The target is diaminopimelate epimerase from Flavobacteriales.

Target sequence: MKVVFDKYHGNGNDFIIVDGINNSFNHINSEKIKSLCNRNTGIGSDGFIIIKSNDQCDYEMVYYNSDGNIGSFCGNGARCAVHFVLRNKILKKVSKFKAFDGHHFVNFQGFRISISINQVDSYKKIKDDFFIDTGSPHLIKFNQNLEKLNIEDEFKRAQESKLIEGGVNVNFVSKKDKNTYHARTYERGVNAETLSCGTGAVAIALCSKLNYNHDESITHVITKGGKLSVTFNYNENKFFDIFLLGNAEFVYTGNFNL

Starting nanobody, numbered sequentially along the chain: QVQLVESGGGMVQPGGSLRLSCAASGFTFDDYAMSWVRRAPGKGPEWVSTIFFSGGITSYADSVKGRFTISRDNAKNTLYLQMNSLKPEDTALYYCTAGSSDILFFIEEEAKYWGQGTQVTVSS

Folding the sequences together gives this model.
């Protein structure tokens, strides 16, 4: 069975995306997904996305890590999935989709898109650092010298704290101006530095409010993969109406045998 | 060769209506999100409205919301802007623009192709 896919990236985080609404995929297993995602022997990607029908919203996004296992919510993949369903005329419009962590809303302004992130009402300050789960567990370290950072050594030291079973993603942050930050992220699941991380950018933005007590309406996070922007409201120790903005780009269409 | 050709501009009294058209050729029209952008005398470009691929998603600047309606006919490769309840502030050169089929959702809006523009003048 020949399966058509599109290759996408969101800020350098790349995905294989397939249409499971107009096609039936009974037998895409973990081993096949891992094989397709392999950069040397397969198509190559950070993740694999299946778009499925859903009775309560416009579609369901099923995200798989490159190891073939179901992954947590991926904000970069979510933006790519919205473009995929619109570009391929699978749907005429999108306002709401389901992912691993529940439902998300989609807003459009001009060519721009924003994706809602679940409310965050718990976080933990650890000395000068912050722990927060924005769909994935993140440790945020402010006041970092990103140019001189040995990110692997610093990640290793952060894991020694045992904040959560399975470790945390660590975001090393340098303030650029009142609402703009530079960041480098080391992801636990990838076990390497990544070009960008959508849930990490959200974590940085929320923690910037906690660390600096600012009143900025939008926060920009500049990574190697490009700029991500975050808006949110904060009241009574809750972060709500959280939206993530970023790039999504079609690369090519191909096919594989199932 | 890509072409975007606007038409339907003209002079109209305040409160009047006009319908702008944009004929597209040289690319697969329904693969592109399309926008109207206007430039008033002595001012920079102002985004007016955007419509996605199939026409299911539209957005409008606050200054025109409720008065203007963007639409497209993919079978005819044509973009439209219905302008009602026109005001003197709507006087501008109106451009048809296309985004990219390959590069989408930027934090900063970027149009790949631009038309020549059609003049709309709203005065007594």
């Amino acid at each position: 069975m020949k399966v058509v896919f599109d290759k996408y990236h969101g800020n350098g985080n790349d995905f294989i995306i397939v249409d499971g609404i107009n096609n039936s995929f009974n037998h895409i297993n973990s081993e096949k997904i891992k094989s397709l995602c392999n950069r040397n022997t397969g198509i190559g990607s950070d993740g694999f996305i299946i778009i499925k029908s859903n009775d309560q919203c416009d579609y369901e996004m099923v995200y798989y890590n490159s190891d073939g296992n179901i992954g947590s919510f991926c904000g970069n993949g979510a933006r790519c999935a919205v473009h995929f369903v619109l570009r391929n005329k699978i749907l005429k419009k999108v306002s709401k989709f389901k992912a691993f962590d529940g439902h998300h809303f989609v807003n459009f302004q001009g060519f721009r898109i924003s994706i809602s992130i679940n409310q965050v009402d718990s976080y933990k300050k650890i000395k000068d650092d912050f722990f927060i789960d924005t769909g994935s567990p993140h440790l945020i370290k402010f006041n970092q010298n990103l140019e001189k950072l040995n990110i692997e050594d610093e990640f290793k030291r952060a894991q020694e704290s045992k904040l959560i079973e399975g470790g945390v993603n660590v975001n090393f942050v340098s303030k650029k101006d009142k609402n703009t930050y530079h960041a480098r992220t080391y992801e636990r699941g990838v076990n390497a530095e990544t070009l960008s991380c959508g849930t990490g950018a959200v974590a940085i933005a929320l923690c910037s409010k906690l660390n600096y007590n600012h009143d900025e309406s939008i926060t920009h996070v500049i990574t190697k993969g490009g700029k991500l922007s975050v808006t949110f409201n904060y009241n009574e120790n809750k972060f709500f109406d959280i939206f993530l903005l970023g790039n999504a780009e079609f690369v090519y269409t191909g096919n594989f045998n199932l | 060769q890509v072409q975007l050709v606007e038409s339907g501009g003209g002079m109209v009294q305040p409160g009047g209506s006009l319908r702008l058209s944009c004929a597209a050729s040289g690319f697969t029209f329904d693969d592109y999100a399309m926008s109207w952008v206007r430039r008033a005398p002595g001012k920079g470009p102002e985004w007016v409205s955007t419509i996605f691929f199939s026409g299911g998603i539209t957005s409008y600047a606050d200054s025109v919301k409720g008065r203007f309606t963007i639409s497209r006919d993919n079978a005819k490769n044509t973009l439209y802007l219905q302008m009602n309840s026109l005001k003197p502030e709507d006087t501008a050169l109106y451009y048809c623009t296309a985004g990219s089929s390959d590069i989408l959702f930027f934090i900063e809006e970027e149009a790949k192709y631009w038309g020549q523009g059609t003049q709309v003048t709203v005065s007594s």

All structures and binding outcomes here are computed predictions, not measurements.

## Round 1: F105I

The F105I variant is predicted to bind less well than the starting design. In the binder's CDR3, F105 rests against target V82, H83, F108 and I113. With isoleucine there, the binder cannot be placed reliably, which suggests that a smaller, branched side chain is a poor stand-in for the flat ring.

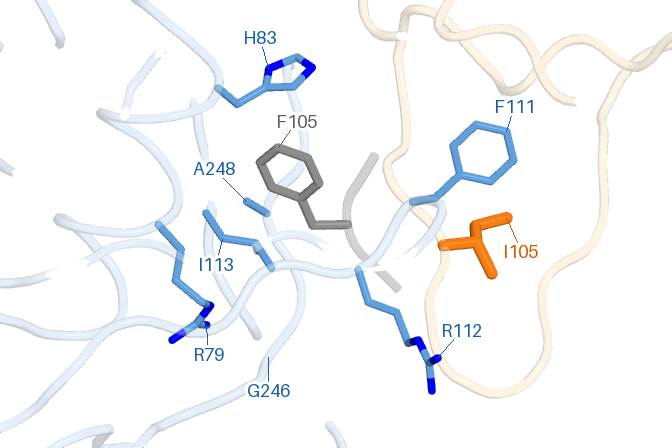
F105I overlaid on the earlier pose near target H83, F111 and I113, with the old side chain gray, the new one orange and target residues blue. Throughout, dashed lines are the polar contacts of just the one model drawn; some don't hold up in repeat predictions, and the text doesn't count them.

## Round 2: A33I

With A33I, the binder is expected to bind more tightly. Both side chains at this CDR1 position touch target F111, but isoleucine probably covers more of the ring. The binder shifts, bringing its F52 against target L86, while its D102 loses a backbone hydrogen bond to target F250 and its L104 leaves target H83. A33I is carried forward.

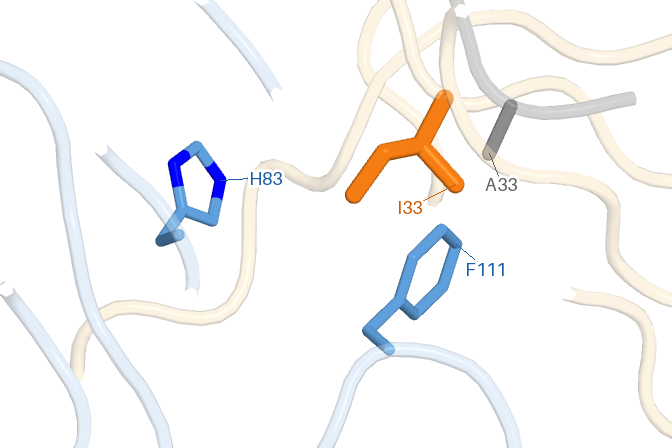
A33I beside target H83 and F111.

## Round 3: F52S

In the F52S variant, the binder's predicted hold on the target is far weaker. F52, in CDR2, lies against target L86 and F108, and no dependable pose emerges without it. Small, polar serine presumably leaves this hydrophobic patch uncovered.

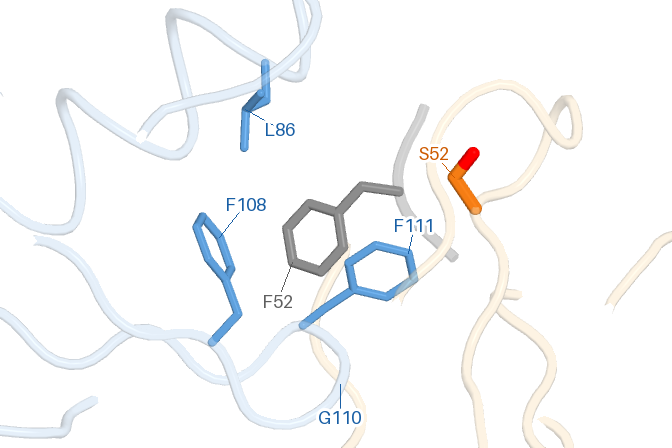
F52S with target L86, F108, G110 and F111.

## Round 4: S54V+S100T

S54V+S100T is a large loss for predicted binding. In CDR2, S54 hydrogen-bonds to the backbone of target K92, whereas valine, lacking a hydroxyl, only leans on target K89 and K92. In CDR3, S100 touches target F111, but threonine finds no steady partner in the shifted pose. Either substitution could be responsible.

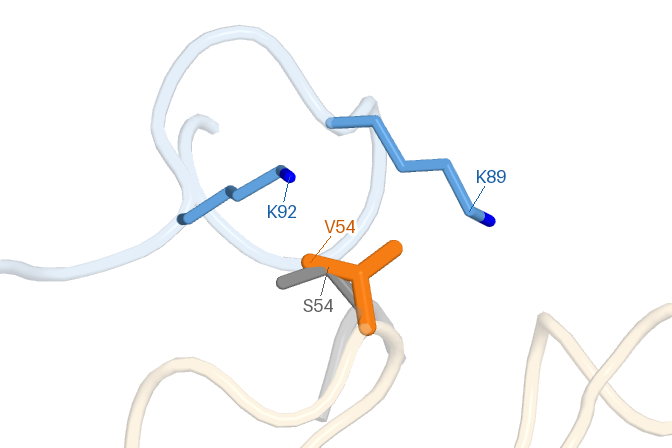
S54V next to target K89 and K92.

## Round 5: F52W+I103V

For F52W+I103V, the computed result is a gain in binding over the best design so far. W52 keeps the contacts with target L86 and F108, adds H83, F111 and I113, and hydrogen-bonds to the backbone of target G110. The binder moves, and its D30 no longer nestles against target K89.

Position 103 in CDR3 has no stable contact before or after. Tryptophan's broader ring and NH donor are therefore a plausible explanation, although neither substitution is tested alone. Both are carried forward.

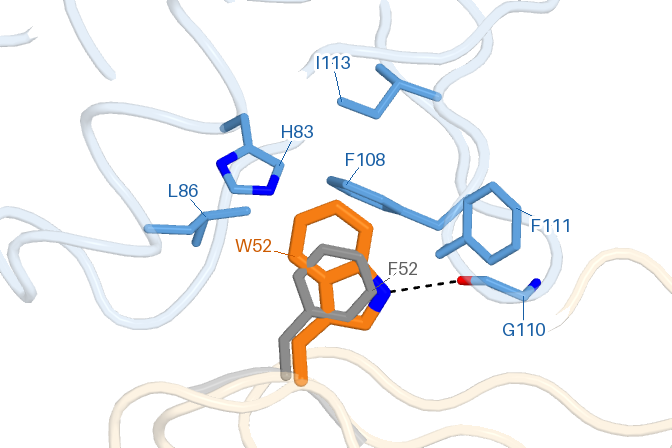
F52W among target H83, L86, F108, G110, F111 and I113.

## Round 6: I57T+E110L

With I57T+E110L, the binder is expected to bind about as tightly as the best design so far. In CDR2, I57 touches target L86, K93 and F108. Threonine keeps only F108 but adds a hydrogen bond to the backbone of target K92. In CDR3, L110 reaches target F111, where glutamate has no lasting contact. Gains and losses may cancel, and the pair is not kept.

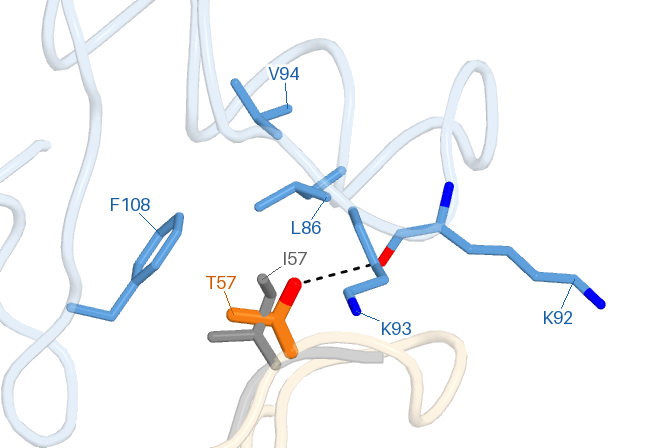
I57T with target L86, K92, K93 and F108.

## Round 7: I33T+S101T

In the I33T+S101T variant, the modelled hold on the target is much weaker. Beforehand, binder I33 sits against target F111, and S101 in CDR3 just grazes the same residue. The variant has no trustworthy pose, so a loss of hydrophobic cover on F111 is only a possible cause.

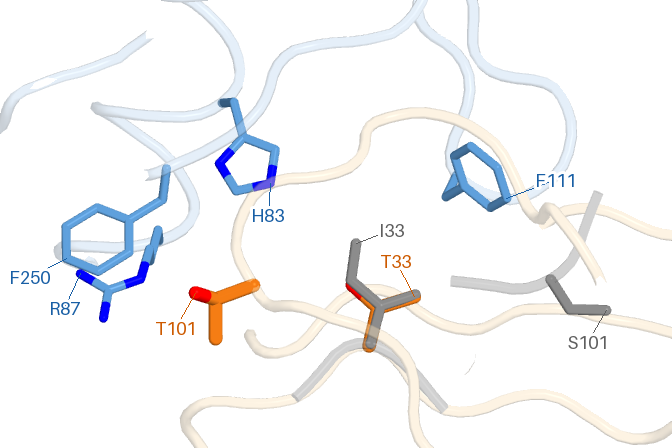
I33T+S101T overlaid on the earlier pose, with target H83, R87, F111 and F250.

## Round 8: S59R+S101I

S59R+S101I is a predicted loss for binding. In CDR2, S59 hydrogen-bonds to the backbone of target G110. Arginine instead bonds to target N107 and the backbone of F108, and lies along F108, while I101 has no steady contact. As the pose shifts, binder D30 meets target K89 and binder D102 hydrogen-bonds to target N247. These added contacts do not explain the loss, though the short serine bond may be hard to replace.

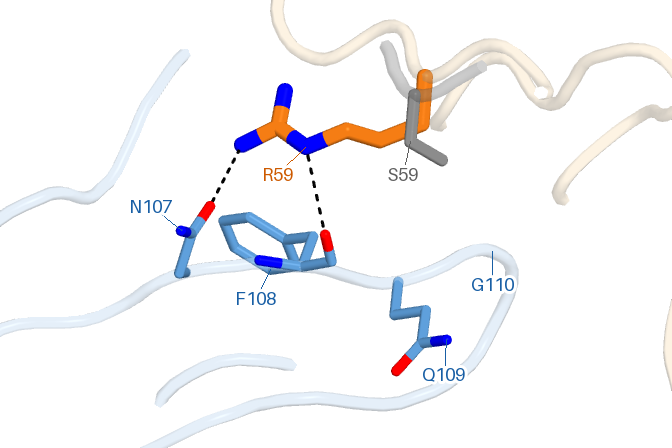
S59R beside target N107, F108, Q109 and G110.

## Round 9: S59G+F105Y

Computed binding for S59G+F105Y falls below that of the best design so far. Glycine gives up the hydrogen bond to target G110. Binder F105 by now lies against target R112, I218 and L245, whereas tyrosine only brushes target N247 in a shifted pose. The missing bond, a hydroxyl unsuited to a largely nonpolar patch, or both may be to blame.

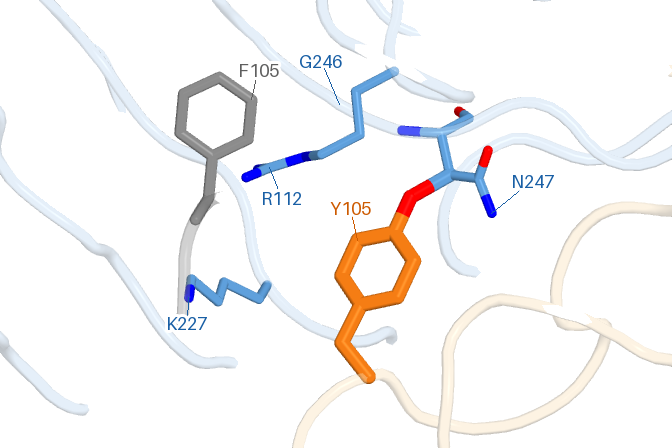
F105Y with the old binder overlaid on the new pose, near target R112, K227 and N247.

## Round 10: D30Q+I33Y

With D30Q+I33Y, the binder is expected to bind less tightly. Position 30 in CDR1 bonds to target K89 through its own backbone, so glutamine preserves that link. Y33 still touches target F111 and adds a hydrogen bond to target H83, but binder S100 loses contact with F111. The ring may crowd this spot, or the charge of D30 may be missed near the lysine.

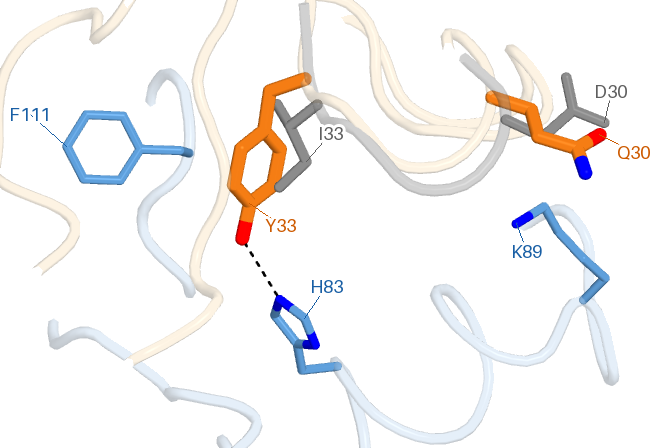
D30Q+I33Y with target H83, K89 and F111.

## Round 11: D30W+T50H

In the D30W+T50H variant, the predicted hold is far weaker. Before the change, binder D30 makes its backbone bond to target K89, and T50 in CDR2 fits against target G110. Afterwards no credible pose is found. Both substitutions add bulk, which may be hard to accommodate so close to the target.

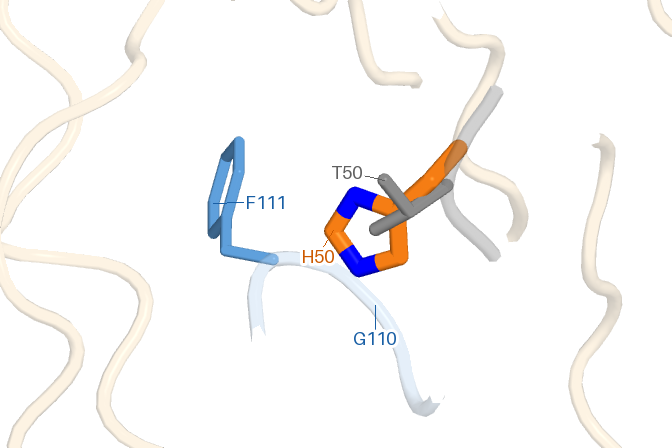
T50H beside target G110 and F111.

## Round 12: I33W+G56R

I33W+G56R is a large loss for modelled binding. Binder I33 contacts target F111, and G56 in CDR2 skims target K92 and K93, but the variant's placement is too uncertain to assign contacts. Tryptophan may be too large for its site, and arginine would bring a positive charge close to those lysines.

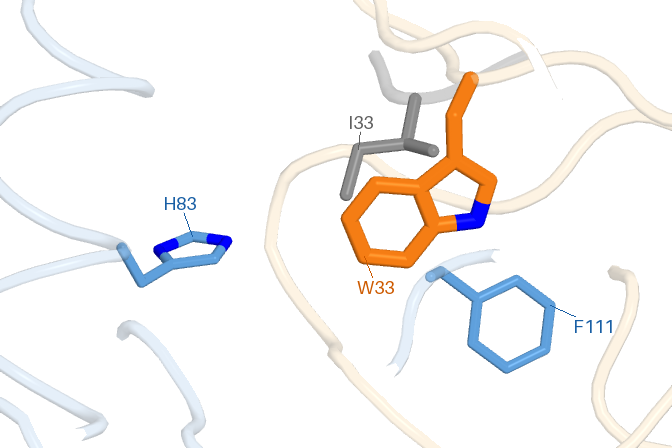
I33W near target H83 and F111.

## Round 13: I57V

For I57V, predicted binding is roughly on a par with the best design so far. Valine retains the contacts with target L86, K93 and F108, although the pose shifts and binder S100 leaves target F111. Isoleucine's extra carbon appears to matter little. The substitution is not kept.

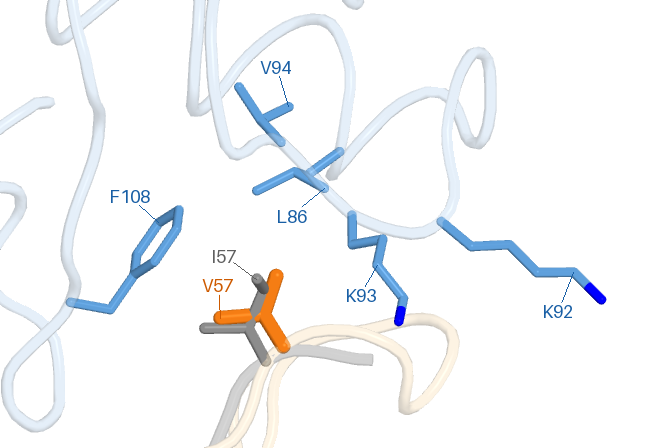
I57V with target L86, K93 and F108.

## Round 14: G56D+S59Q

With G56D+S59Q, the binder is expected to bind less tightly. D56 settles against target K92 and K93, which glycine hardly reaches. Q59 lies along target F108, Q109 and G110, with its hydrogen bond going to the backbone of F108 instead of G110. The charge pairing looks favorable, so the cost may lie in losing the serine's bond or glycine's backbone freedom.

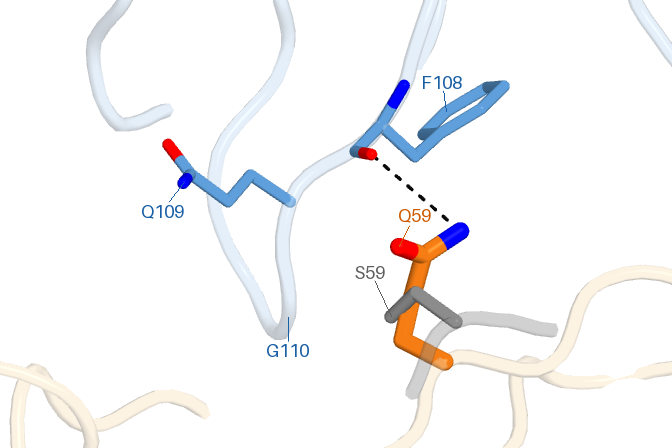
S59Q alongside target F108, Q109 and G110.

## Round 15: D102S+L104G

In the D102S+L104G variant, the binder's predicted hold is stronger. In CDR3, D102 only grazes target R112 and N247, and L104 only grazes target Q109 and G110. The new S102 hydrogen-bonds to the backbones of target F111 and I113, rests on I113, and pairs backbone to backbone with target A248. G104 lightly touches target R112 and N247.

Elsewhere, binder F105 gains target K227 and S229, and binder E110 meets target F111 as binder S100 leaves it. Smaller residues may let the loop seat more closely, but their contributions cannot be separated. Both are carried forward.

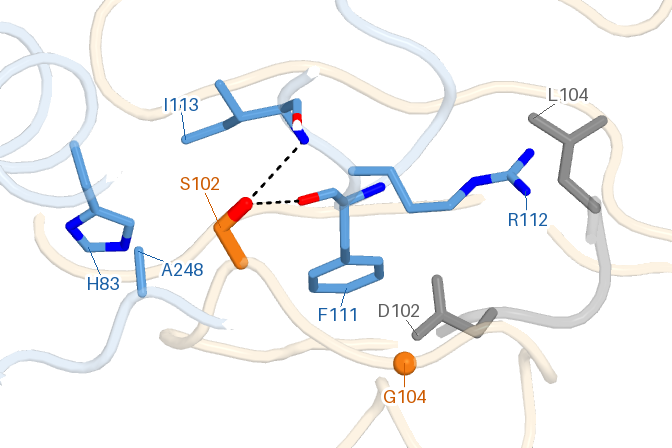
D102S+L104G with the old binder overlaid on the new pose, near target F111, R112, I113 and A248.

## Round 16: S54D

S54D is predicted to be about neutral for binding. Serine at this stage scarcely reaches target K89 and K92, while aspartate sits against both, and binder S102 gains packing against target A248. However, binder D31 loses its salt bridge to K89, so one acidic partner may simply replace another. S54D is not kept.

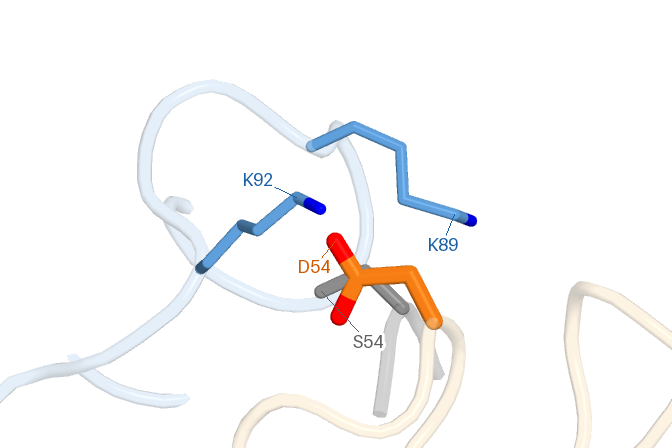
S54D next to target K89 and K92.

## Round 17: S35V

For S35V, the computed result is a loss of binding relative to the best design so far. Valine turns a glancing CDR1 contact with target F111 into a fuller one, but binder F105 comes away from target K227, S229 and L245. The local gain seems to be outweighed by the disturbance to CDR3.

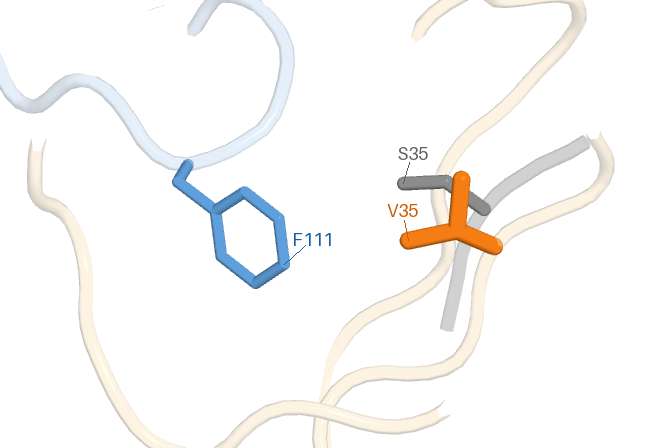
S35V beside target F111.

## The best design and what the target favors

The best design overall carries A33I+F52W+D102S+I103V+L104G. It is predicted to bind far better than the starting nanobody, and its interface is modelled with confidence.

Final sequence: QVQLVESGGGMVQPGGSLRLSCAASGFTFDDYIMSWVRRAPGKGPEWVSTIWFSGGITSYADSVKGRFTISRDNAKNTLYLQMNSLKPEDTALYYCTAGSSSVGFFIEEEAKYWGQGTQVTVSS

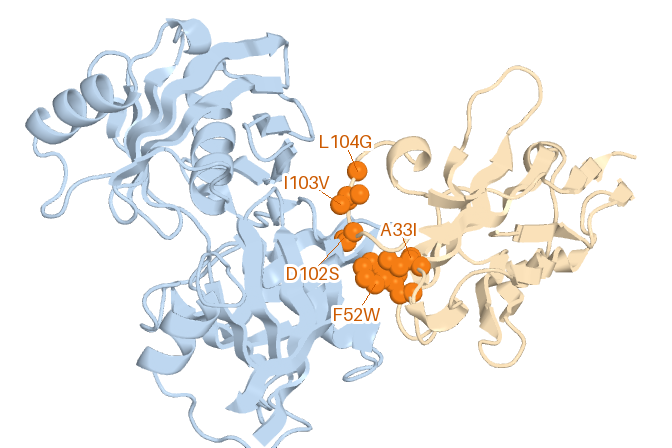
The final complex, with the target pale blue, the binder pale orange and side chains that differ from the start as orange spheres.

The predictions favor hydrophobic cover over the target surface formed by H83, L86, F108, F111 and I113. On the binder, this means a large aromatic at 52, tryptophan in the best design, and a medium-sized aliphatic at 33, with F53 alongside. Position 57 accepts either isoleucine or valine. Phenylalanine is preferred at 105, where it ends up against target R112, K227, S229 and L245.

Around this core, the predictions favor small residues that can approach the target backbone: binder S59 at target G110, and binder S102, accompanied by G104, at target F111, I113 and A248. Binder D31 supplies a negative charge for target R87 and K89, and another acid at binder position 54 brings no clear benefit.

They argue against shrinking the binder's aromatics at 52 and 105, and against valine at 35. Variants that replace S59, put polar or aromatic residues at 33, or add bulk at 30, 50 or 56 also fare worse, though only paired substitutions support those warnings. An added contact is a poor guide to predicted binding unless the rest of the interface is checked for what it gives up.